The target was small ribosomal subunit protein bS6: MNKFEAVLLVSPEISNSQLNKELENFENLLANSKGKVINKENWGLKDLSFSIFNFKKAFYKYFQIEINGNEIKNLSKNLGQNDNILRHLFIRVEKHQELPTKLINEKE

The starting antibody Fv, numbered sequentially along each chain, was: VH: QVQLVQSGAEVKKPGSSVKVSCKASGYTFSDYSISWVRQAPGQGLEWMGRISLFKGNTNYAQKFQGRVTITADKSTSTAYMELSSLRSEDTAVYYCARRLRSTGSTAALGYWGQGTTVTVSS VL: QSVLTQPPSASGTPGQRVTISCSGSSSIIGSYDVNWYQQLPGTAPKLLIYDDDERPRGVPDRFSGSKSGTSASLAISGLQSEDEADYYCAAQENNTGNLVFGGGIKLTVL

Co-folded model of the target and the binder:
């Protein structure tokens, strides 16, 4: 089991109901790969430094996860096939950063 | 006005391949996914696969995995579907269809080509 | 594998209200929005309802969609002879946007 930090950038046009569903799907993908969600943070709707697929904003969701590194390619492939996930990032770490981050959404 | 114009009818022999084109106009081609859907005579609609022009990925229905290839040429705003190892059961009308929205909660197919009849016979 | 189930046919008389059903699993109809397509003989399908109950521009309000649990319905009020067509439900079957269609319902207007 390796430690990763993950960020999902989700379409700003998605409804709150569908956003929750997309995040549940990600957690289910982890569970199916025998991974675990350790912690998560909602970073909310943020401006992008560059447009991604003509969007200038995205919903950011942060996860601290543990999963076998062999499974990252399959997770990345699945997320890449989902039009509502504009971008995803996985960074392998030795220790998860302390929470809360400075990026946490202070406006609900 | 969004339009999807498909190539003409084709007659093919078993074991050969067919490549159907779908020329798009009236919108920004790279912003939307395009699906391919077929309908055998007297039968229902069957989704074959999709290309996401803005993500560059393809998804295929498991039934067609290994036989179907969906591509696109952004310079001509044209999507293609190629089906190999044709059999008589592949006789159908083949449709291209564009997703209603580029992203969002719906995967509805809002715009359809006129269809391309492919007949597979000896 | 999850399948959308529709009865093979339905009928009604002009002016009546008919309801066309579509059933599936909680992982499909319970998780993803249902879309409906109308197909007149010899023509391409036409999007009739999206996101369970939304009508595209140009679709009359006598067409309505609804969903309860694992069952979706298309209702047609004030039935007209021009409504004689095949009707398909469809939904995503997973989060990557793979689609599945119901088997279709032939609606006859008597």
């Amino acid at each position: 089991m390796n430690k990763f930090e993950a960020v999902l950038l989700v379409s700003p046009e998605i409804s709150n109901s569908q956003l929750n569903k997309e995040l549940e799907n990600f957690e289910n993908l982890l569970a199916n790969s025998k991974g675990k969600v350790i912690n998560k943070e909602n970073w909310g709707l943020k401006d992008l430094s560059f447009s991604i697929f003509n969007f200038k904003k995205a919903f950011y969701k942060y996860f601290q996860i543990e999963i076998n590194g062999n499974e990252i390619k399959n997770l990345s492939k699945n997320l890449g096939q989902n039009d509502n996930i504009l971008r995803h990032l996985f960074i392998r770490v030795e220790k998860h950063q302390e929470l809360p981050t400075k990026l946490i959404n202070e406006k609900e | 006005q969004v339009q999807l114009v498909q190539s003409g009818a084709e007659v093919k022999k078993p074991g050969s391949s067919v490549k159907v084109s779908c020329k798009a106009s009236g919108y920004t081609f790279s912003d939307y996914s395009i699906s391919w859907v077929r309908q055998a005579p007297g039968q229902g609609l069957e989704w074959m696969g999709r290309i996401s022009l803005f993500k560059g990925n393809t998804n295929y229905a498991q039934k067609f995995q290994g036989r179907v290839t969906i591509t696109a040429d952004k310079s001509t705003s044209t999507a293609y579907m190629e089906l190999s190892s044709l059999r008589s059961e592949d006789t159908a009308v083949y449709y291209c269809a564009r997703r209603l929205r580029s992203t969002g909660s719906t995967a509805a197919l809002g715009y359809w080509g006129q269809g391309t009849t492919v007949t597979v016979s000896s | 594998q999850s399948v959308l189930t529709q009865p093979p046919s339905a009928s009604g008389t002009p002016g009546q209200r008919v309801t066309i059903s579509c059933s599936g699993s909680s992982s499909i109809i319970g998780s993803y929005d249902v879309n409906w397509y109308q197909q007149l003989p010899g023509t391409a399908p036409k999007l009739l309802i999206y996101d369970d109950d939304e009508r595209p521009r140009g679709v009359p309000d006598r067409f309505s969609g609804s969903k309860s649990g694992t069952s979706a319905s298309l209702a047609i009020s004030g039935l007209q002879s021009e409504d004689e067509a095949d009707y398909y439900c469809a939904a995503q079957e997973n989060n990557t946007g793979n689609l599945v269609f119901g088997g279709g319902i032939k609606l006859t207007v008597l």

All structures were predicted, and every binding outcome was computed from them rather than measured.

## Design 1: heavy K55M

Following heavy K55M, the complex was predicted to be far less stable. In the starting template, the lysine lay against target F53 and G80 and hydrogen-bonded to the backbone of L79, G80, N82 and I85. The variant could not be placed reliably, but a long nonpolar side chain probably suited this polar backbone poorly.

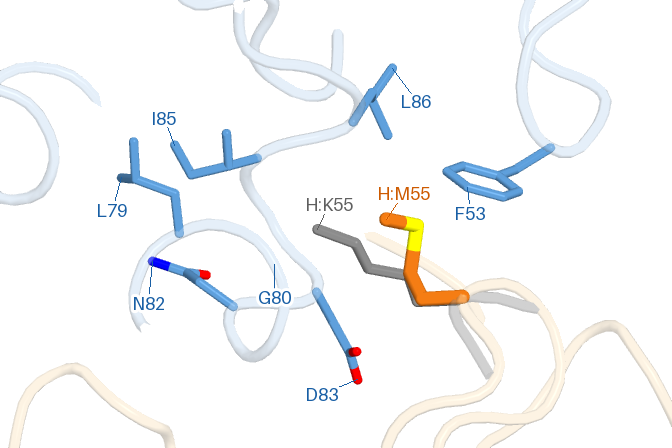
Heavy K55M is overlaid on the template pose near target F53, L79, G80, N82 and I85, with the old side chain gray, the new one orange and target residues blue. The close-ups each come from a single predicted structure, whose polar contacts are dashed; some don't hold up in repeat predictions, and the text doesn't count them.

## Design 2: light S31E

Light S31E was predicted to hinder binding. The serine only grazed target K21. Although glutamate might have paired with that lysine, no dependable model of the complex emerged, and the contacts left the loss unexplained.

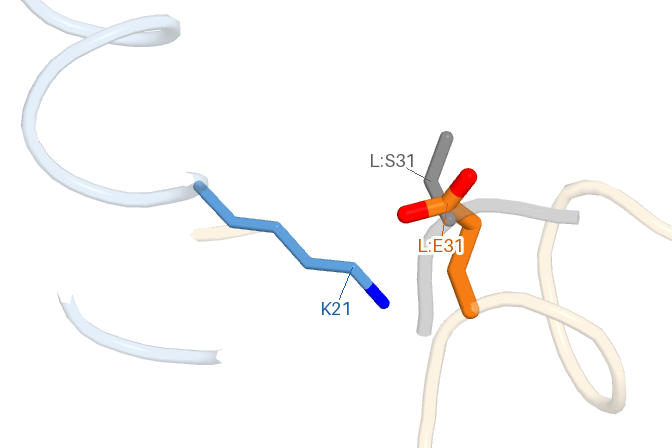
Light S31E is shown beside target K21.

## Design 3: heavy T103R

Computed binding strength for heavy T103R was far below that of the template. The threonine hydrogen-bonded to target S11 and E13 while resting against S11 and F55. The variant's placement was uncertain, but arginine may have been too long for this close fit.

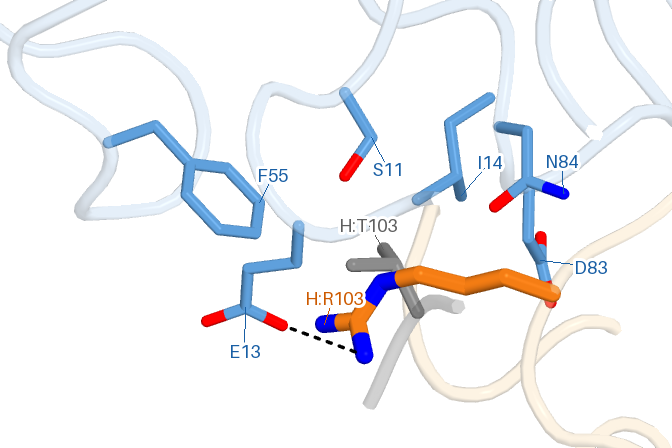
Heavy T103R is shown with target S11, E13, F55 and N84.

## Design 4: heavy F54V

Heavy F54V gave a large loss of predicted affinity. The phenylalanine packed against target F53 and D83. Valine, for which no reliable pose was found, presumably lacked the reach and flat surface to replace the ring.

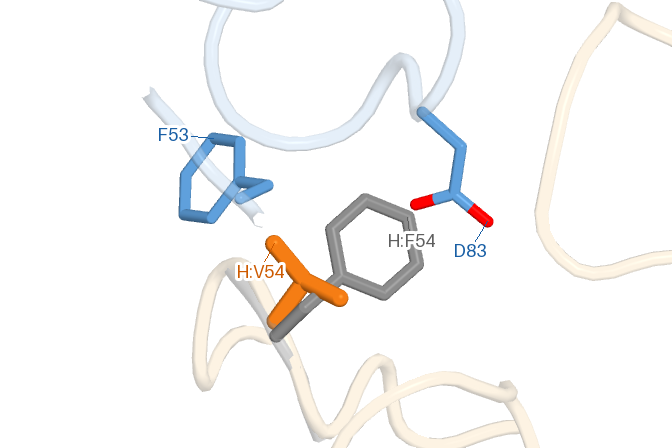
Heavy F54V is overlaid on the template pose beside target F53 and D83.

## Design 5: heavy K55L

With heavy K55L, the modelled complex was much less stable, and its geometry was unresolved. Like methionine, leucine would have brought nonpolar bulk to the target backbone around G80 and N82, perhaps covering the carbonyls that lysine had bonded without offering them a donor.

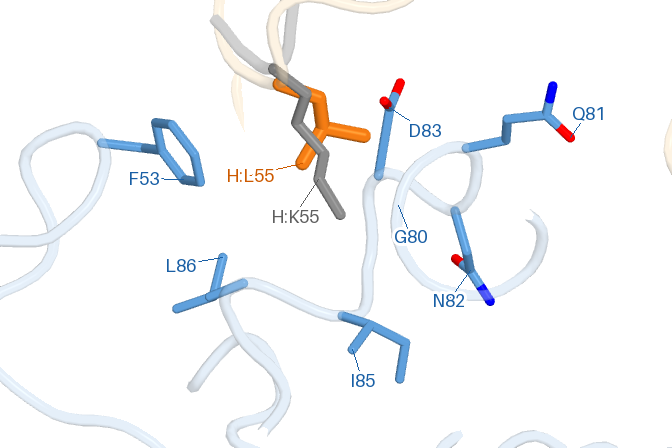
Heavy K55L is overlaid on the template pose near target F53, G80, N82 and I85.

## Design 6: heavy F54Y

Heavy F54Y was expected to hinder binding severely. Tyrosine retained the ring that had met target F53 and D83, yet yielded no trustworthy pose. The site may have had no room for the added hydroxyl, or buried it unfavorably.

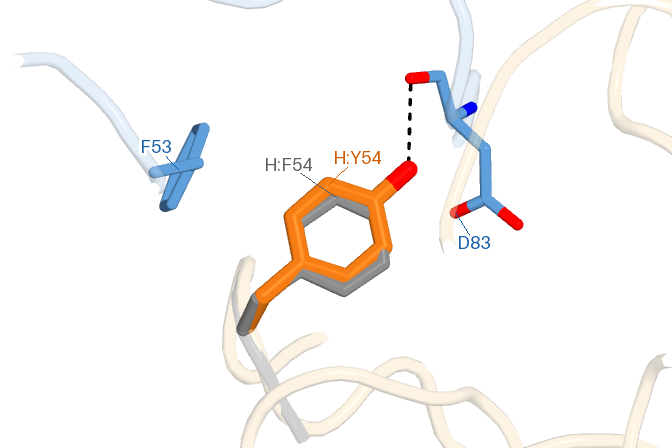
Heavy F54Y is shown with target F53 and D83.

## Design 7: heavy T103N

Predicted binding for heavy T103N was much weaker than for the template, with no settled arrangement. Asparagine can form hydrogen bonds, so the loss suggested that target S11, E13 and F55 favored threonine's compact pairing of hydroxyl and methyl groups over polarity alone.

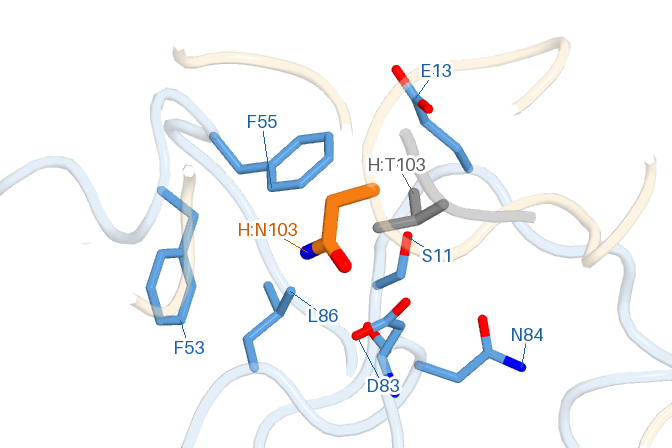
Heavy T103N is shown with target S11, E13, F55 and N84.

## Design 8: heavy R99Y

Heavy R99Y brought a steep fall in predicted affinity. The arginine formed a salt bridge with target D83, which neutral tyrosine could not reproduce. Lost charge pairing was a plausible cause, although the variant's own contacts could not be established.

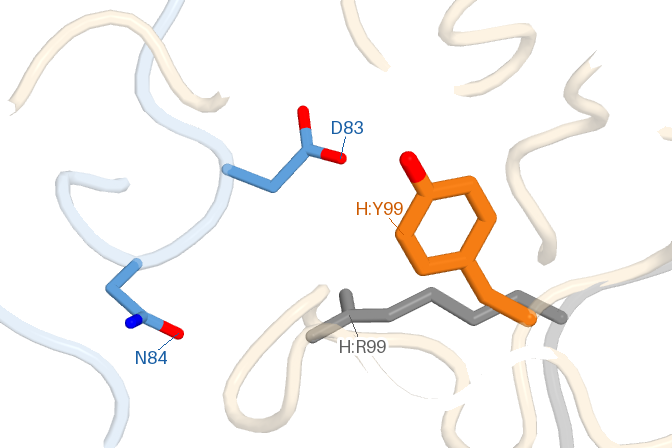
Heavy R99Y is shown beside target D83 and N84.

## Design 9: heavy R101Y

After heavy R101Y, the computed complex was far less stable. The arginine had no persistent contact with the target and the variant had no reliable pose, so contacts did not explain the result. An indirect effect on CDR-H3 shape remained possible.

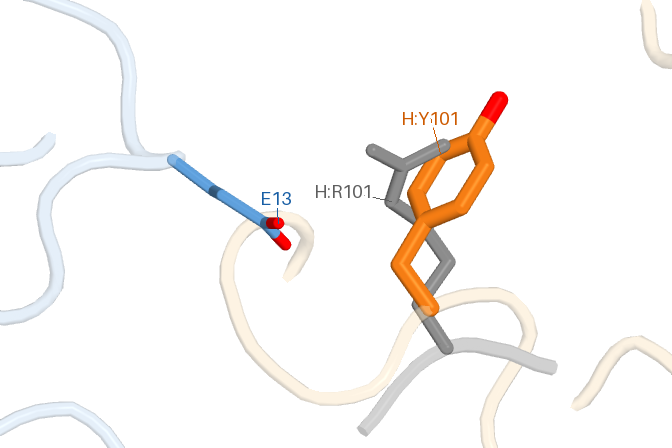
Heavy R101Y is shown with target E13.

## Design 10: heavy F54I

Heavy F54I was predicted to impair binding, though less severely than valine or tyrosine. Its placement was also uncertain. Being larger than valine and wholly nonpolar, isoleucine may have replaced part of the ring's packing against target F53 and D83.

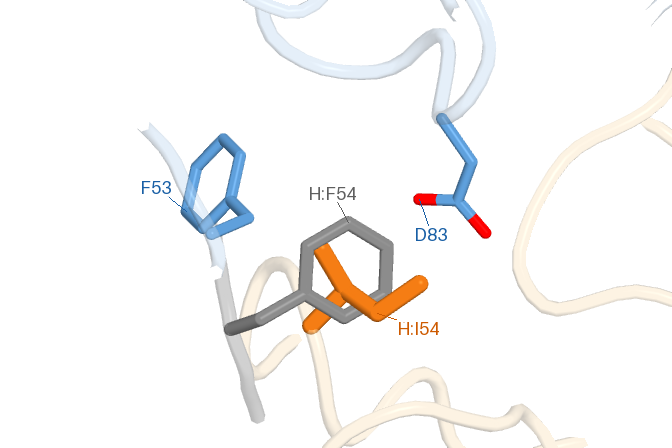
Heavy F54I is shown with target F53 and D83.

## Design 11: heavy T58E

Modelled binding strength for heavy T58E was lower than for the template, which was still the starting sequence. This CDR-H2 threonine merely brushed target Q81, and the variant could not be positioned with confidence, leaving the cause unclear.

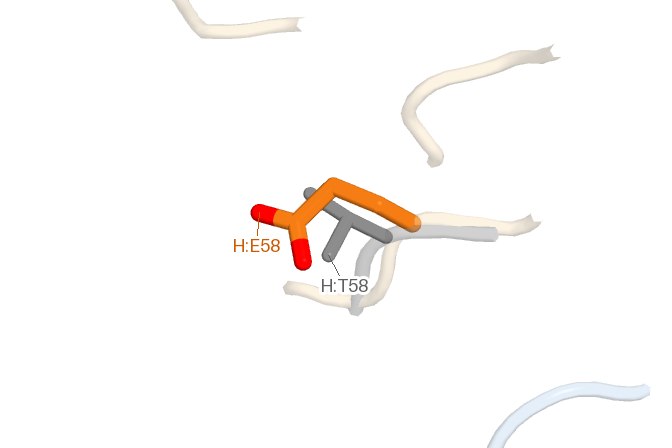
Heavy T58E is shown with no target residue near enough to draw.

## Design 12: heavy S102R

Heavy S102R produced a gain in predicted affinity. The serine had made only marginal contact with target E13, F55 and D83, whereas arginine formed a salt bridge with E13 and packed against F55. Its length and positive charge apparently let CDR-H3 engage both the acid and the neighboring ring. This design became the template.

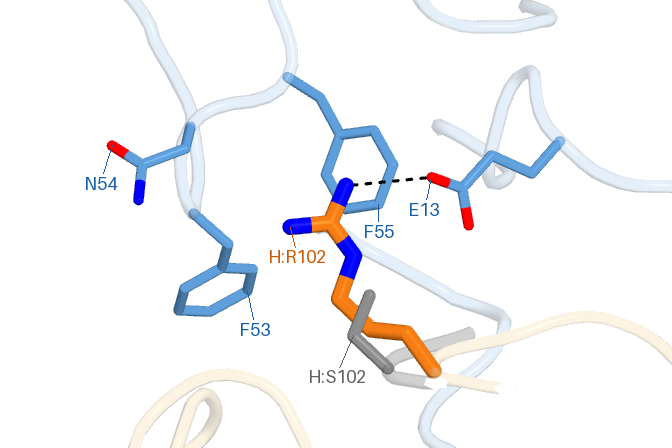
Heavy S102R is shown with target E13, F53, N54 and F55.

## Design 13: light N94L

Following light N94L, the complex was predicted to be far more stable. The CDR-L3 asparagine had no lasting target contact. Leucine settled against the helical target residues N25, N28 and L29, and its backbone hydrogen-bonded to target N78. A nonpolar side chain probably suited the surface around L29.

Elsewhere, hydrogen bonds appeared between the light S31 backbone and target N25, light D51 and target Q18, and light N95 and target N32. Light N95 gave up its side-chain bond to target N78 and its backbone bond to N82, while heavy N57 stopped packing against target Q81. The gain may therefore have partly reflected a wider adjustment of the interface. This design, carrying both heavy S102R and light N94L, became the template.

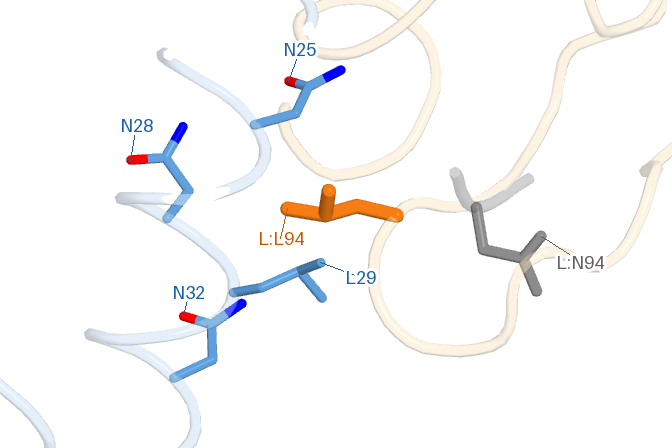
Light N94L is shown with target N25, N28, L29 and N32.

## Design 14: heavy K55S

Heavy K55S was predicted to be roughly neutral for binding and was not carried forward. Serine lost the lysine's hydrogen bonds to the target backbone and only skimmed F53 and D83. Those bonds thus seemed dispensable in this template. A small polar residue may have avoided the burial penalty suggested for methionine and leucine, or the improved template may have been more tolerant.

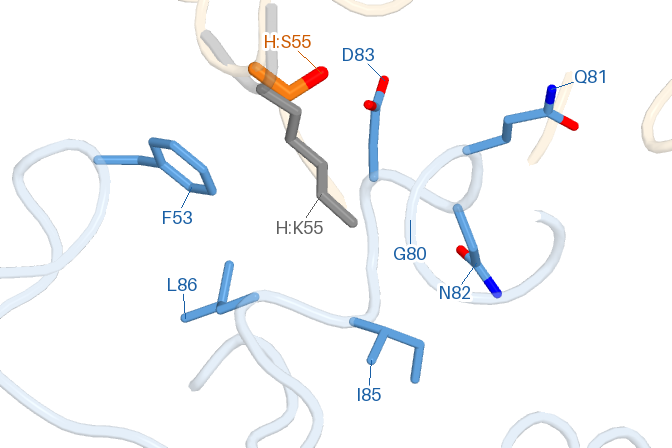
Heavy K55S is shown with target F53, G80, N82, D83 and I85.

## Design 15: heavy K55W

Computed binding for heavy K55W was weaker than for the template. Tryptophan exchanged the lysine's backbone bonds for glancing contacts with target F53, L86 and R87, although heavy R99 gained packing against target D83. Since serine was tolerated in the same template, ill-fitting hydrophobic bulk was the likelier cause.

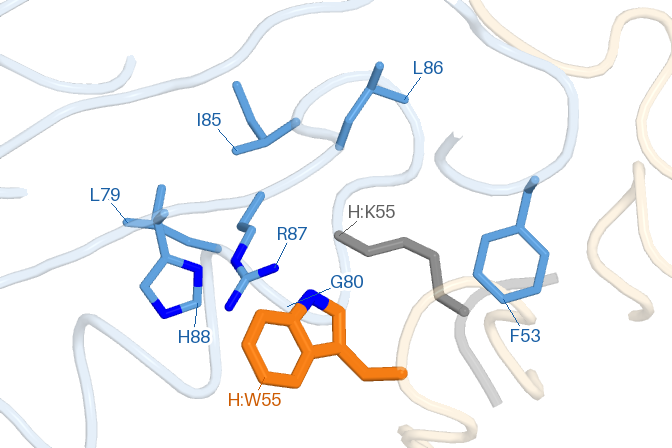
Heavy K55W is shown with target F53, L86 and R87.

## Design 16: heavy S105D

Heavy S105D left predicted affinity about level. The serine lightly touched target Q18, whereas aspartate hydrogen-bonded through its backbone to target N84. Heavy N59 meanwhile lost a hydrogen bond to target Q81, so the changes may have cancelled. The template was retained.

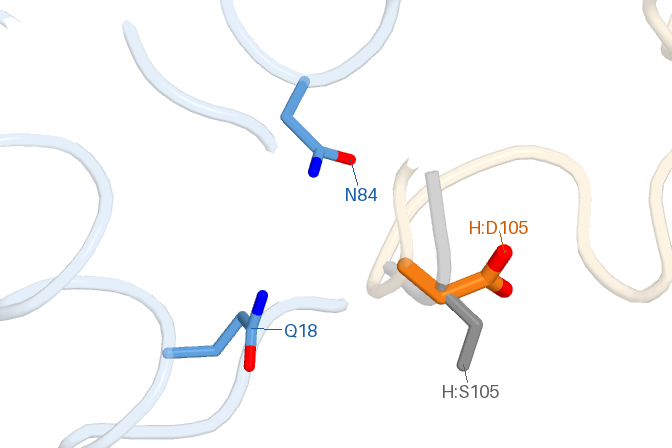
Heavy S105D is shown with target Q18 and N84.

## Design 17: heavy G104E

With heavy G104E, the modelled complex was much less stable. Glycine's backbone hydrogen bond to target N84 gave way to a faint contact, and neighboring heavy T103 lost its bond to target S11 and its packing against S11 and F55. New packing of heavy F54 against target L86 and light N95 against target N32 did not compensate. Adding a side chain probably displaced this closely fitted stretch of CDR-H3.

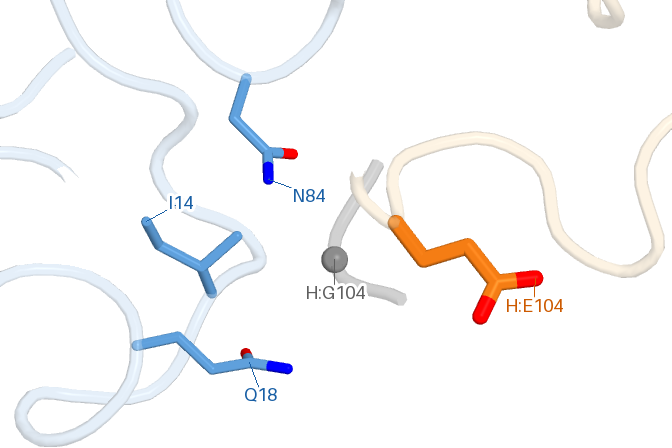
Heavy G104E is shown with target I14, Q18 and N84.

## Preferences of the target

The best design was design 13, which combined heavy S102R with light N94L and was predicted to bind far better than the start: VH: QVQLVQSGAEVKKPGSSVKVSCKASGYTFSDYSISWVRQAPGQGLEWMGRISLFKGNTNYAQKFQGRVTITADKSTSTAYMELSSLRSEDTAVYYCARRLRRTGSTAALGYWGQGTTVTVSS VL: QSVLTQPPSASGTPGQRVTISCSGSSSIIGSYDVNWYQQLPGTAPKLLIYDDDERPRGVPDRFSGSKSGTSASLAISGLQSEDEADYYCAAQELNTGNLVFGGGIKLTVL

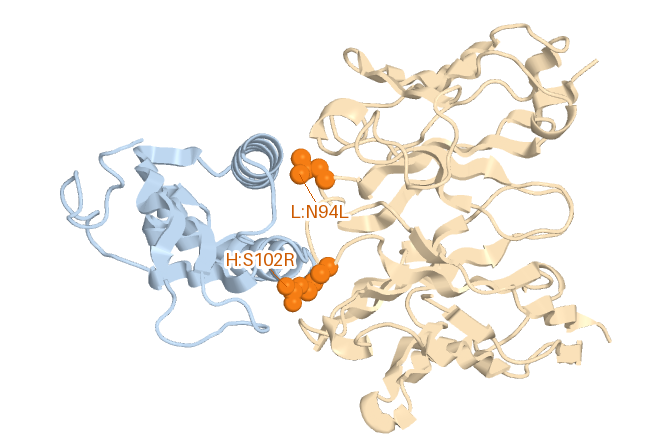
The whole final complex is shown with the target pale blue, the binder pale orange and the side chains that differ from the start as orange spheres.

The predictions favored leucine at light 94, against the target helix bearing N25, N28 and L29, and a long, positive side chain at heavy 102, reaching target E13 and F55. Elsewhere in CDR-H3, they favored keeping heavy R99 opposite target D83, the compact heavy T103 beside target S11 and E13, and heavy G104 against target N84. In CDR-H2, phenylalanine at heavy 54 was the best partner tested for target F53. Heavy 55 accepted lysine or, in the improved template, serine, and heavy 105 accepted serine or aspartate.

The predictions disfavored hydrophobic bulk at heavy 55, aliphatic or hydroxylated replacements for heavy F54, larger side chains at heavy 103 and 104, and tyrosine at heavy 99. They also disfavored tyrosine at heavy 101 and glutamate at heavy 58 or light 31, even though the original residues had made little or no contact when those substitutions were tested.